Shaping a minibinder for an SKP1-like protein

The target is an SKP1-like protein from Juglandaceae, possibly a single domain of it.

Target sequence: MADNGVNTKVEAVSEASTETIELITEDGGVFDVDKPVAMEFLILKSFYEDEDRVFDKTSIRLPNVKQLELSKVIEYCTRALEFGAKSAAAAGDKDAERMVRQEREGFEAEFVDKLSNEMLKELILAVNFLHVKEMLDFLIRSVANRIRNRSVAYVRQFFDIENDFTPQEEDQIHQENAWAFEGVDAD

Starting binder sequence: MARRRRRRSLEARVRRIEQTYSLVQASLERQQRRRARAAGIDAGRELRTYRRIFRRLYEALVRMALE

In silico complex, binder last:
Amino acid sequence: MADNGVNTKVEAVSEASTETIELITEDGGVFDVDKPVAMEFLILKSFYEDEDRVFDKTSIRLPNVKQLELSKVIEYCTRALEFGAKSAAAAGDKDAERMVRQEREGFEAEFVDKLSNEMLKELILAVNFLHVKEMLDFLIRSVANRIRNRSVAYVRQFFDIENDFTPQEEDQIHQENAWAFEGVDAD
Amino acid sequence: MARRRRRRSLEARVRRIEQTYSLVQASLERQQRRRARAAGIDAGRELRTYRRIFRRLYEALVRMALE
Repeated sequence: MADNGVNTKVEAVSEASTETIELITEDGGVFDVDKPVAMEFLILKSFYEDEDRVFDKTSIRLPNVKQLELSKVIEYCTRALEFGAKSAAAAGDKDAERMVRQEREGFEAEFVDKLSNEMLKELILAVNFLHVKEMLDFLIRSVANRIRNRSVAYVRQFFDIENDFTPQEEDQIHQENAWAFEGVDAD
Repeated sequence: MARRRRRRSLEARVRRIEQTYSLVQASLERQQRRRARAAGIDAGRELRTYRRIFRRLYEALVRMALE
């Protein structure tokens, strides 16, 4: 089966350097994503590691991700892989390690500074669906920074939430939901 | 005692975060349930997603207040 018809699209020898995965977003965006970047999307990892390998030529549809969000996720993951490689190359050299960290922090600051509140909200939902762990941690911190010390009204607007509670209902809900954080046995 | 006053101030900030967060989360869950009922779908997966995200946001906000 050296050149079986199923493998017409794949030559195992060159697969590692140029292989891409086609992703189709909810709004019809089509992306050819480099495999190392796509492997950061843990939701995809199970599809071609644990299943019958019939993903050749197969497009993977992402029902909860739009093209604007996916393009930003790809941008972040591509740069994160580059920083990972730089960190590995700098291992054992504390000055080099510090410089890579500072460069990454600068990238992340610029990345989030360009995002509107709406885009940041939509991006966190997309990243949660894709299970991009490192990016989700980063986005959670970014959202927290934007909403810290803000009013309830501001936070509701951030998440596009109507306030349809009376003051009386709000008092009751606060009392009831305080115990939702009693399970802060996040252990 | 400046240290005691700072501790009470920190506790007040954490309580404000908790109150704000609880109200916002309750609003979101109520809204998501209405939308799901109108569309005839199960809201459970979306609600679990938002609960997870809000829990992590709360934790991050508290951590920032402690700094």

Every structure and effect described here comes from computer prediction, not measurement.

What is the verdict on L28V, F54Y and L61I together? Prediction: highly detrimental. In the starting binder, L28 rests on target I161, F54 on target F159, and L61 among target A144, I147 and R148. The mutant cannot be placed reliably on the target, so its contacts offer no explanation, and no single replacement can be blamed. The starting design remains the running best.

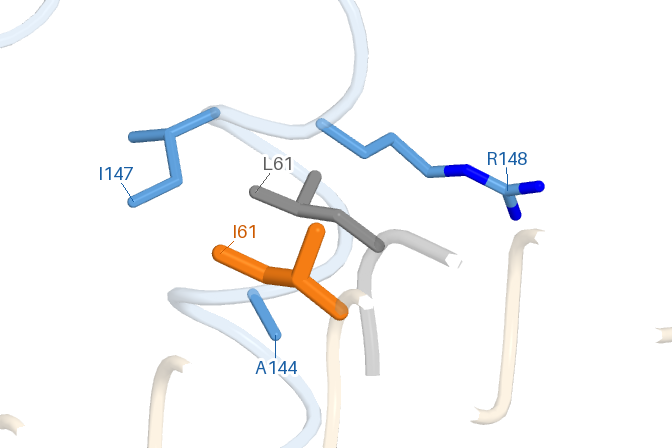
Binder L61I beside target A144, I147 and R148, with the old side chain gray, the new one orange and target residues blue. Here and below, any dashes link polar atoms that lie close in one sampled model; the description keeps to bonds found in a majority of the models.

What does R56K do to the binder's expected affinity? Prediction: nothing meaningful. On the binder's second helix, lysine keeps arginine's salt bridge to target D137 and its packing against target L136 and I140. Either long, positive side chain seems to serve, and R56 stays.

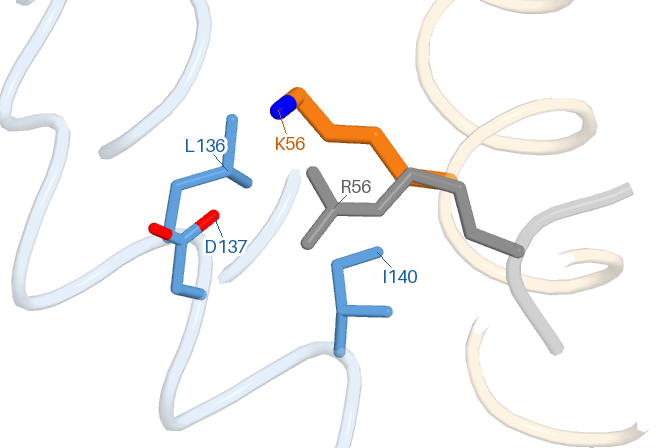
Binder R56K with target L136, D137 and I140.

Is there any binding benefit from I53E? Prediction: none, it is a severe liability. Binder I53 lies against target N128, while the mutant has no dependable modelled pose. A plausible reason is the cost of burying a charge near the target's hydrophobic I124 and L125.

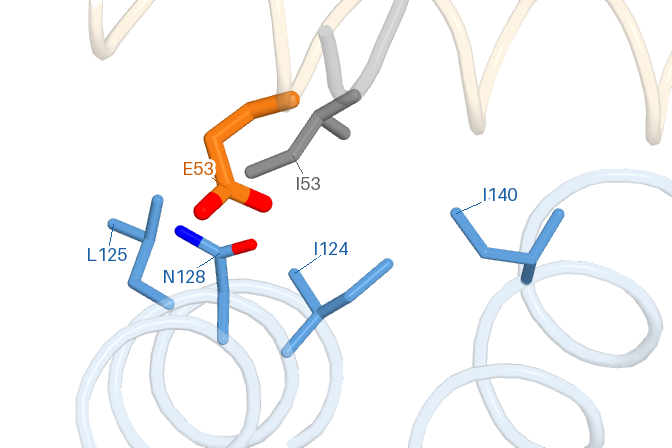
Binder I53E, overlaid on the earlier design's pose, with target I124, L125, N128 and I140.

Is modelled binding weaker or stronger with R30N, Y58N and A60T? Prediction: weaker. Binder R30 leans on target F165 and forms salt bridges with target D164 and E169, whereas asparagine offers only a hydrogen bond to D164. Binder position 58 has no lasting contact either way, and T60 settles against target R141 and A144. The lost charge pairing is a likely cost, though it is not tested alone.

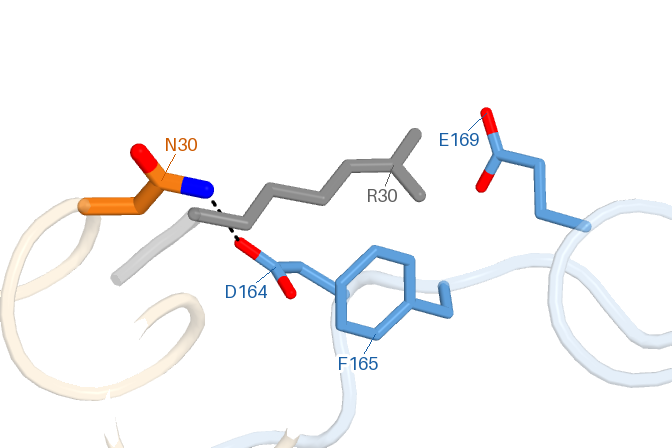
Binder R30N with target D164, F165 and E169.

Does the M64R mutant lose computed affinity? Prediction: yes, it does. Near the end of the binder's second helix, M64 nestles among target R141, A144, N145 and R148. Arginine trades that packing for a hydrogen bond to N145 and brings its positive charge close to R148, which probably repels it.

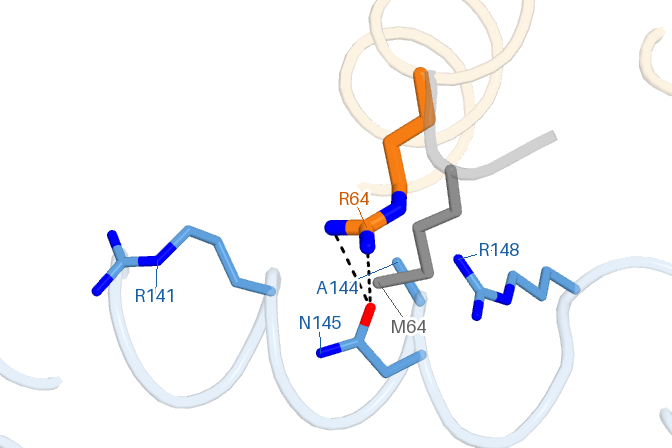
Binder M64R with target R141, A144, N145 and R148.

In which direction does L61K push modelled binding? Prediction: sharply downward. Lysine still touches target A144 and R148, even hydrogen bonding to the latter's backbone, but it loses target I147. Binder M64 also slips away from target R141 and R148. This spot appears to need a hydrophobic side chain more than a hydrogen bond.

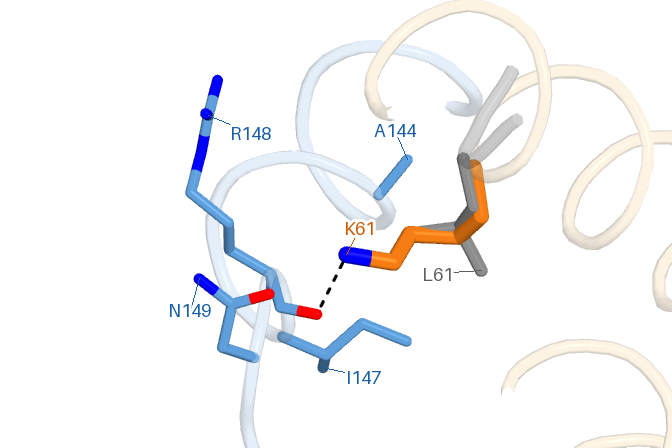
Binder L61K with target A144, I147, R148 and N149.

What is the verdict on L28Y, R52E and F54L? Prediction: detrimental. Binder positions 28 and 54 keep their target partners, I161 and F159, while position 52 gives up a faint touch on target N128 and H131. Elsewhere, binder Q31 loses its hydrogen bond to target D160, and binder L57 leaves target I140. Altered side chain sizes may disturb the fit, but the effects cannot be separated.

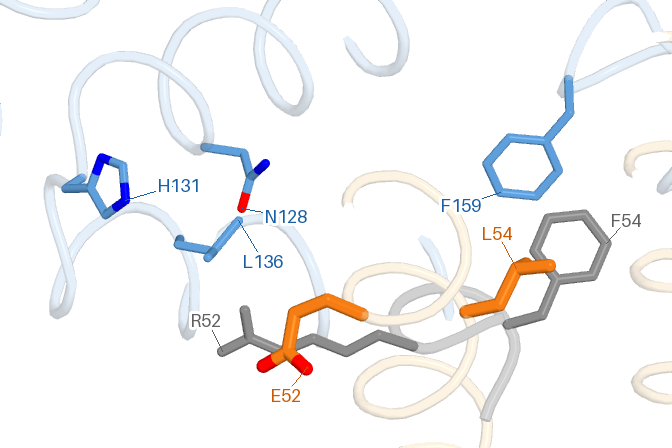
Binder F54L and R52E with target N128, H131, L136 and F159.

What does A26I do to expected affinity? Prediction: affinity holds steady. On the binder's first helix, A26 only grazes target F165. Isoleucine packs against that ring, and binder Q19 reaches target F181, yet the added contact brings no clear advantage.

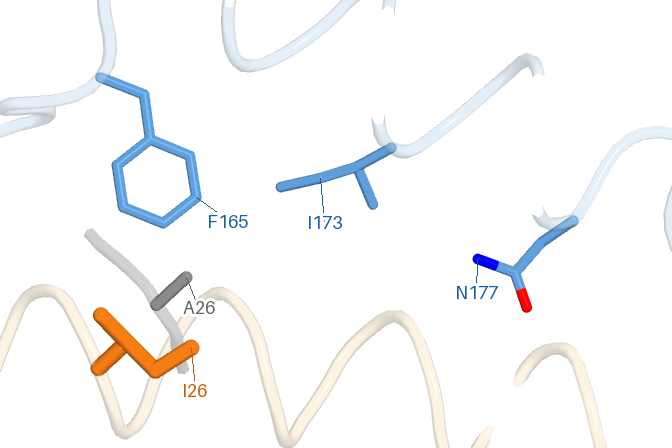
Binder A26I with target F165, I173 and N177.

Does A26M bring any binding benefit? Prediction: no benefit, no harm. Methionine also closes the gap to target F165. Since both larger side chains perform like alanine, this position seems to have room to spare but little to contribute. Binder A26 stays.

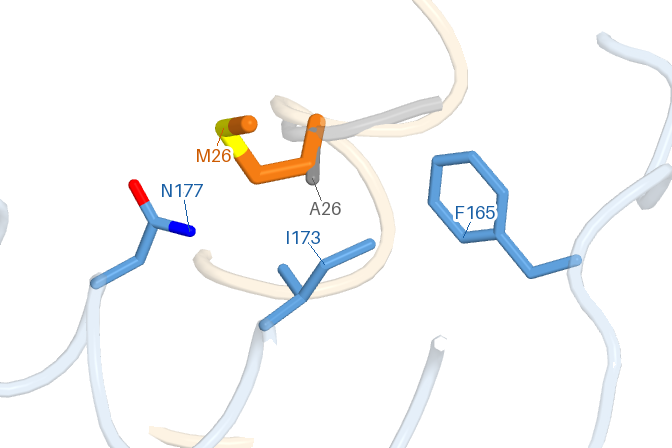
Binder A26M with target F165, I173 and N177.

Weaker or stronger: modelled binding with V24A? Prediction: weaker. Binder V24 sits against target V155, while alanine merely brushes it and nearby target V152, R156 and I161. Trimming the side chain probably leaves a hydrophobic hollow underfilled.

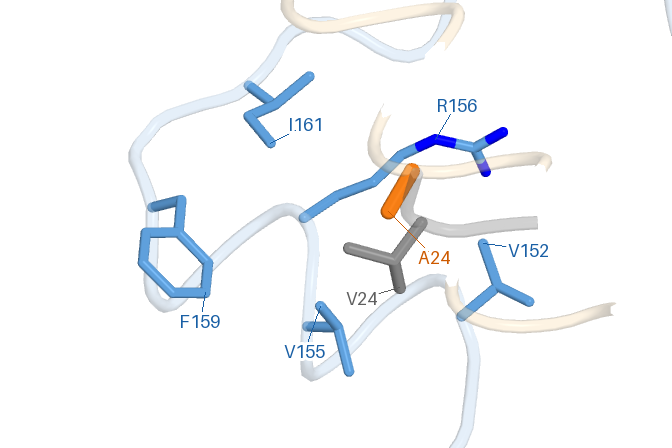
Binder V24A with target V152, V155, R156, F159 and I161.

Does the mutant with R16K, E18V and R56Y lose computed affinity? Prediction: yes, affinity is lost. Binder positions 16 and 18, previously without steady partners, now skim target N149 and pack against target A180, respectively. Tyrosine at binder position 56 keeps target L136 and I140 but cannot form the salt bridge to target D137. Given that R56K is tolerated, the missing charge is a reasonable suspect, though the other replacements may contribute.

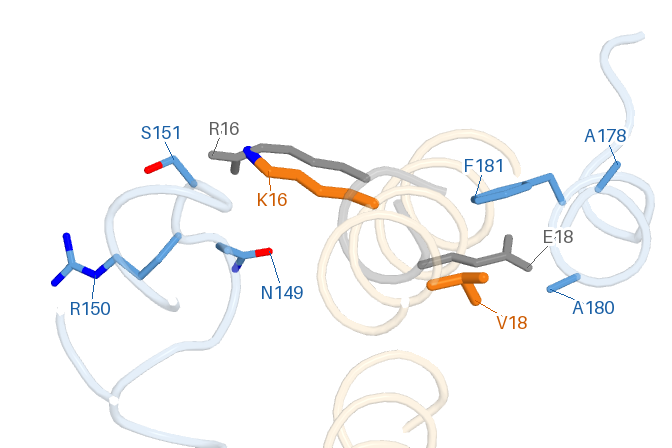
Binder R16K and E18V with target N149, R150, S151, A178, A180 and F181.

Which way does S27P push modelled binding? Prediction: upward. Serine's hydrogen bond to target R156 gives way to proline packing against target I161 and F165. Earlier in the same helix, binder R15 gains contact with target N177, and binder Q19 with target H174 and F181. Proline usually disrupts helices, but here its ring may suit the hydrophobic surface while a slight bend seats the helix better. This mutant becomes the running best.

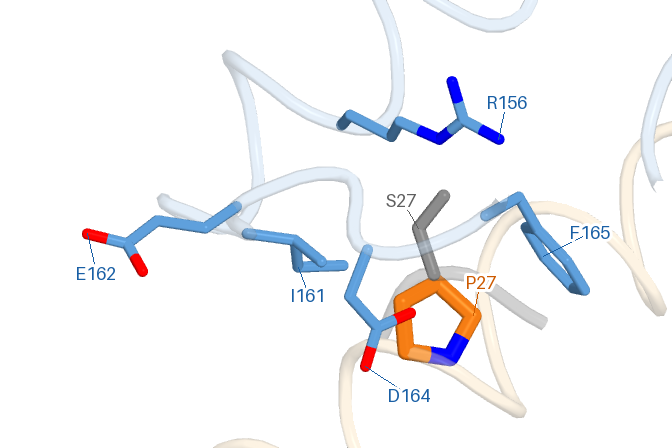
Binder S27P with target R156, I161, E162, D164 and F165.

What is the verdict on adding Q19F? Prediction: neutral. Phenylalanine keeps glutamine's packing with target I173, N177 and F181 and extends it to target W179 and A180. However, the hydrogen bonds to target H174 and N177 disappear, and binder A12 and R15 lose contacts too. Gains and losses seem to cancel, so the running best is unchanged.

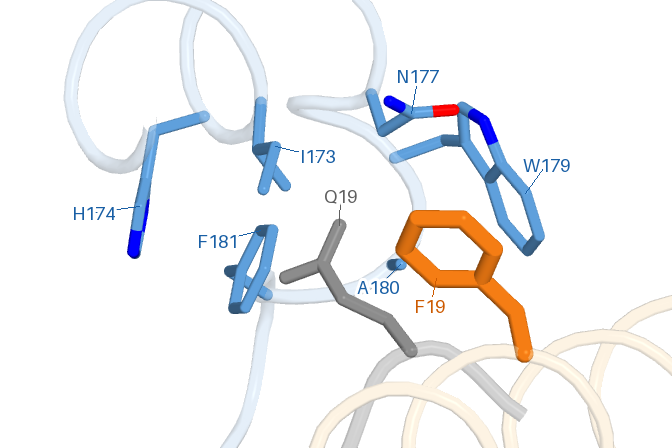
Binder Q19F with target I173, H174, N177, W179, A180 and F181.

What does M64D do to expected affinity? Prediction: nothing meaningful. Aspartate exchanges methionine's packing against target A144, N145 and R148 for a salt bridge with R148. Set beside M64R, this suggests that a complementary charge can make up for lost packing where a like charge cannot. Binder M64 is retained.

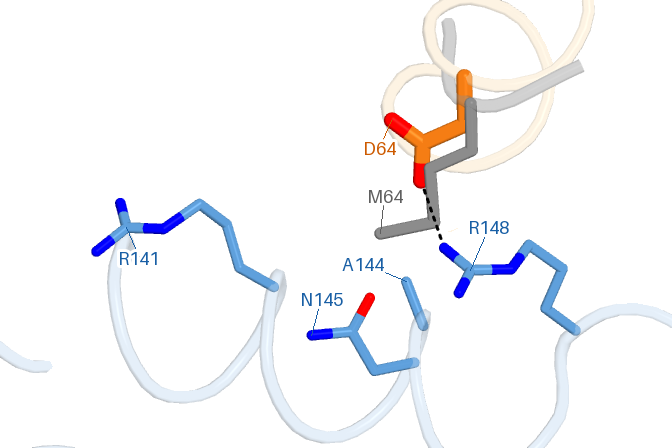
Binder M64D with target R141, A144, N145 and R148.

Is there any binding benefit from R16K, R52L and F54M? Prediction: none, the combination is a liability. In the running best, binder R16 lies along target A180 and F181 and hydrogen bonds to the A180 backbone, while lysine meets only target V184. Leucine forfeits binder R52's hydrogen bond to target N128. Methionine still reaches target F159, but binder P27 parts from target I161. Any of these changes could contribute.

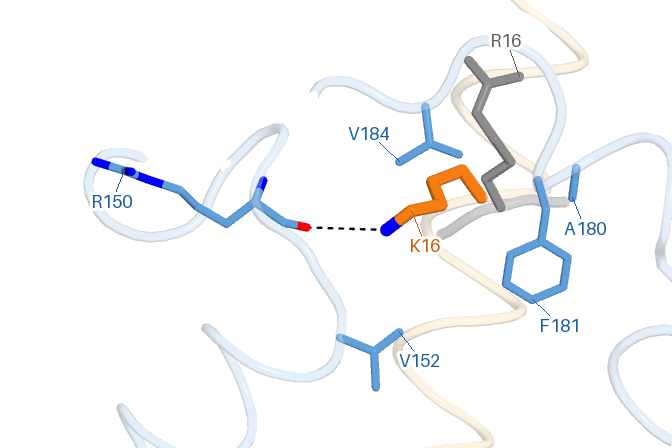
Binder R16K with target R150, V152, A180, F181 and V184.

Is modelled binding weaker or stronger with E18G, Q19F and T20R? Prediction: stronger. Binder position 18 has no steady contact before or after, and F19 again spreads onto target W179 and A180. Where binder T20 touches only target V152, arginine also reaches target A180, F181 and V184 and hydrogen bonds to the A180 backbone. Binder R16 gains a salt bridge with target E182 as well. Since Q19F alone is neutral, the reach of R20 is an appealing explanation, but glycine or the combination could matter. All three replacements join the running best.

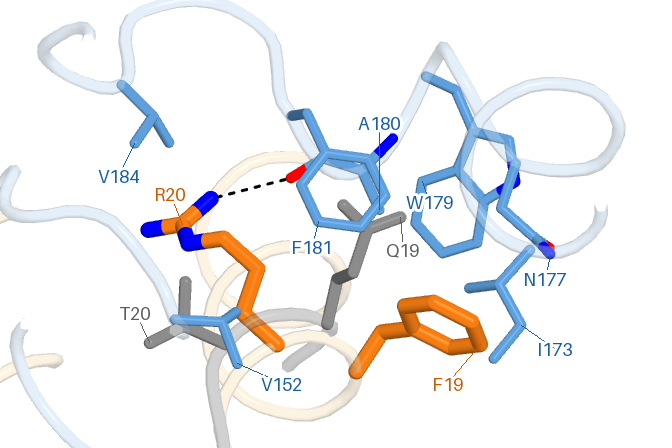
Binder Q19F and T20R with target V152, I173, N177, W179, A180, F181 and V184.

Does the Y21W mutant lose computed affinity? Prediction: no, it gains affinity. Binder Y21 contacts target I147 and V155, while tryptophan keeps only I147. Binder R16 also loses its salt bridge to target E182, and binder L57 leaves target A144. The larger ring might cover I147 better, but the contacts do not explain the gain. The replacement is kept.

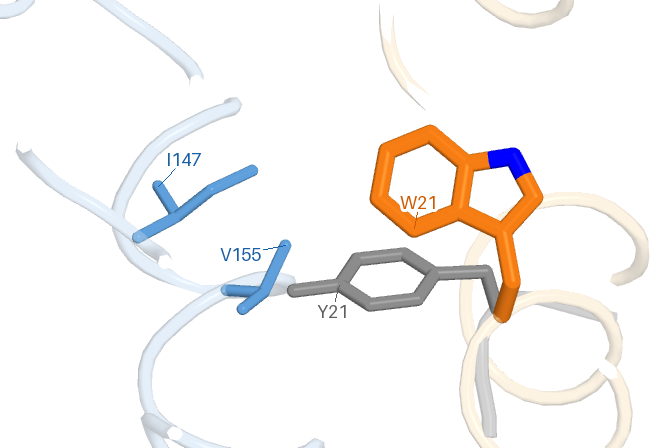
Binder Y21W with target I147 and V155.

The best design overall carries E18G, Q19F, T20R, Y21W and S27P. It is predicted to be far better than the start, with a confidently modelled interface.

Final binder sequence: MARRRRRRSLEARVRRIGFRWSLVQAPLERQQRRRARAAGIDAGRELRTYRRIFRRLYEALVRMALE

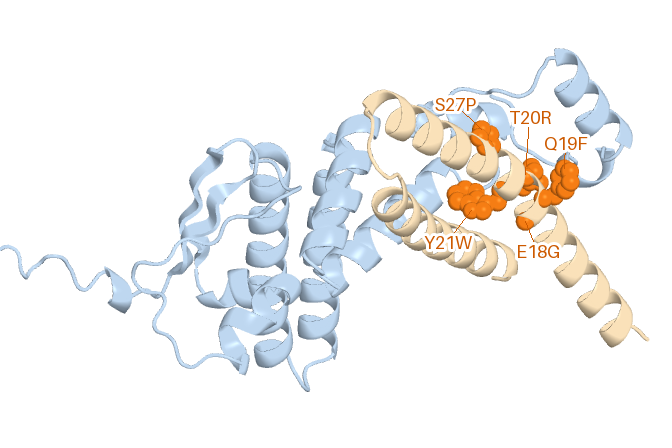
The whole final complex, with the target pale blue, the binder pale orange and side chains that differ from the start as orange spheres.

What does this target want from a binder? The predictions favor a hydrophobic face spanning both helices. On the binder's second helix, Y50, I53, F54, L57 and L61 cover a target surface that includes I124, L125, I140, I147 and F159. On the first, L23, V24 and L28 meet target V152, V155 and I161. Proline is favored at binder position 27, beside target F165, and tryptophan at 21, beside target I147. Binder F19 and R20, favored as a group with G18, extend the interface across the target's tail around A180 and F181.

Around that face, the predictions favor complementary polar groups: arginine or lysine at binder position 56 for target D137, arginines at 30 and 34 for target D164, and glutamine at 31 for the nearby target backbone. Binder position 64 accepts methionine or aspartate opposite target R148.

They argue against glutamate at binder position 53, lysine at 61, arginine at 64 and shrinking V24, while extra bulk at 26 earns nothing. Binder R30 and F54 are prudent to keep, although the evidence for both comes only from mutants with several replacements.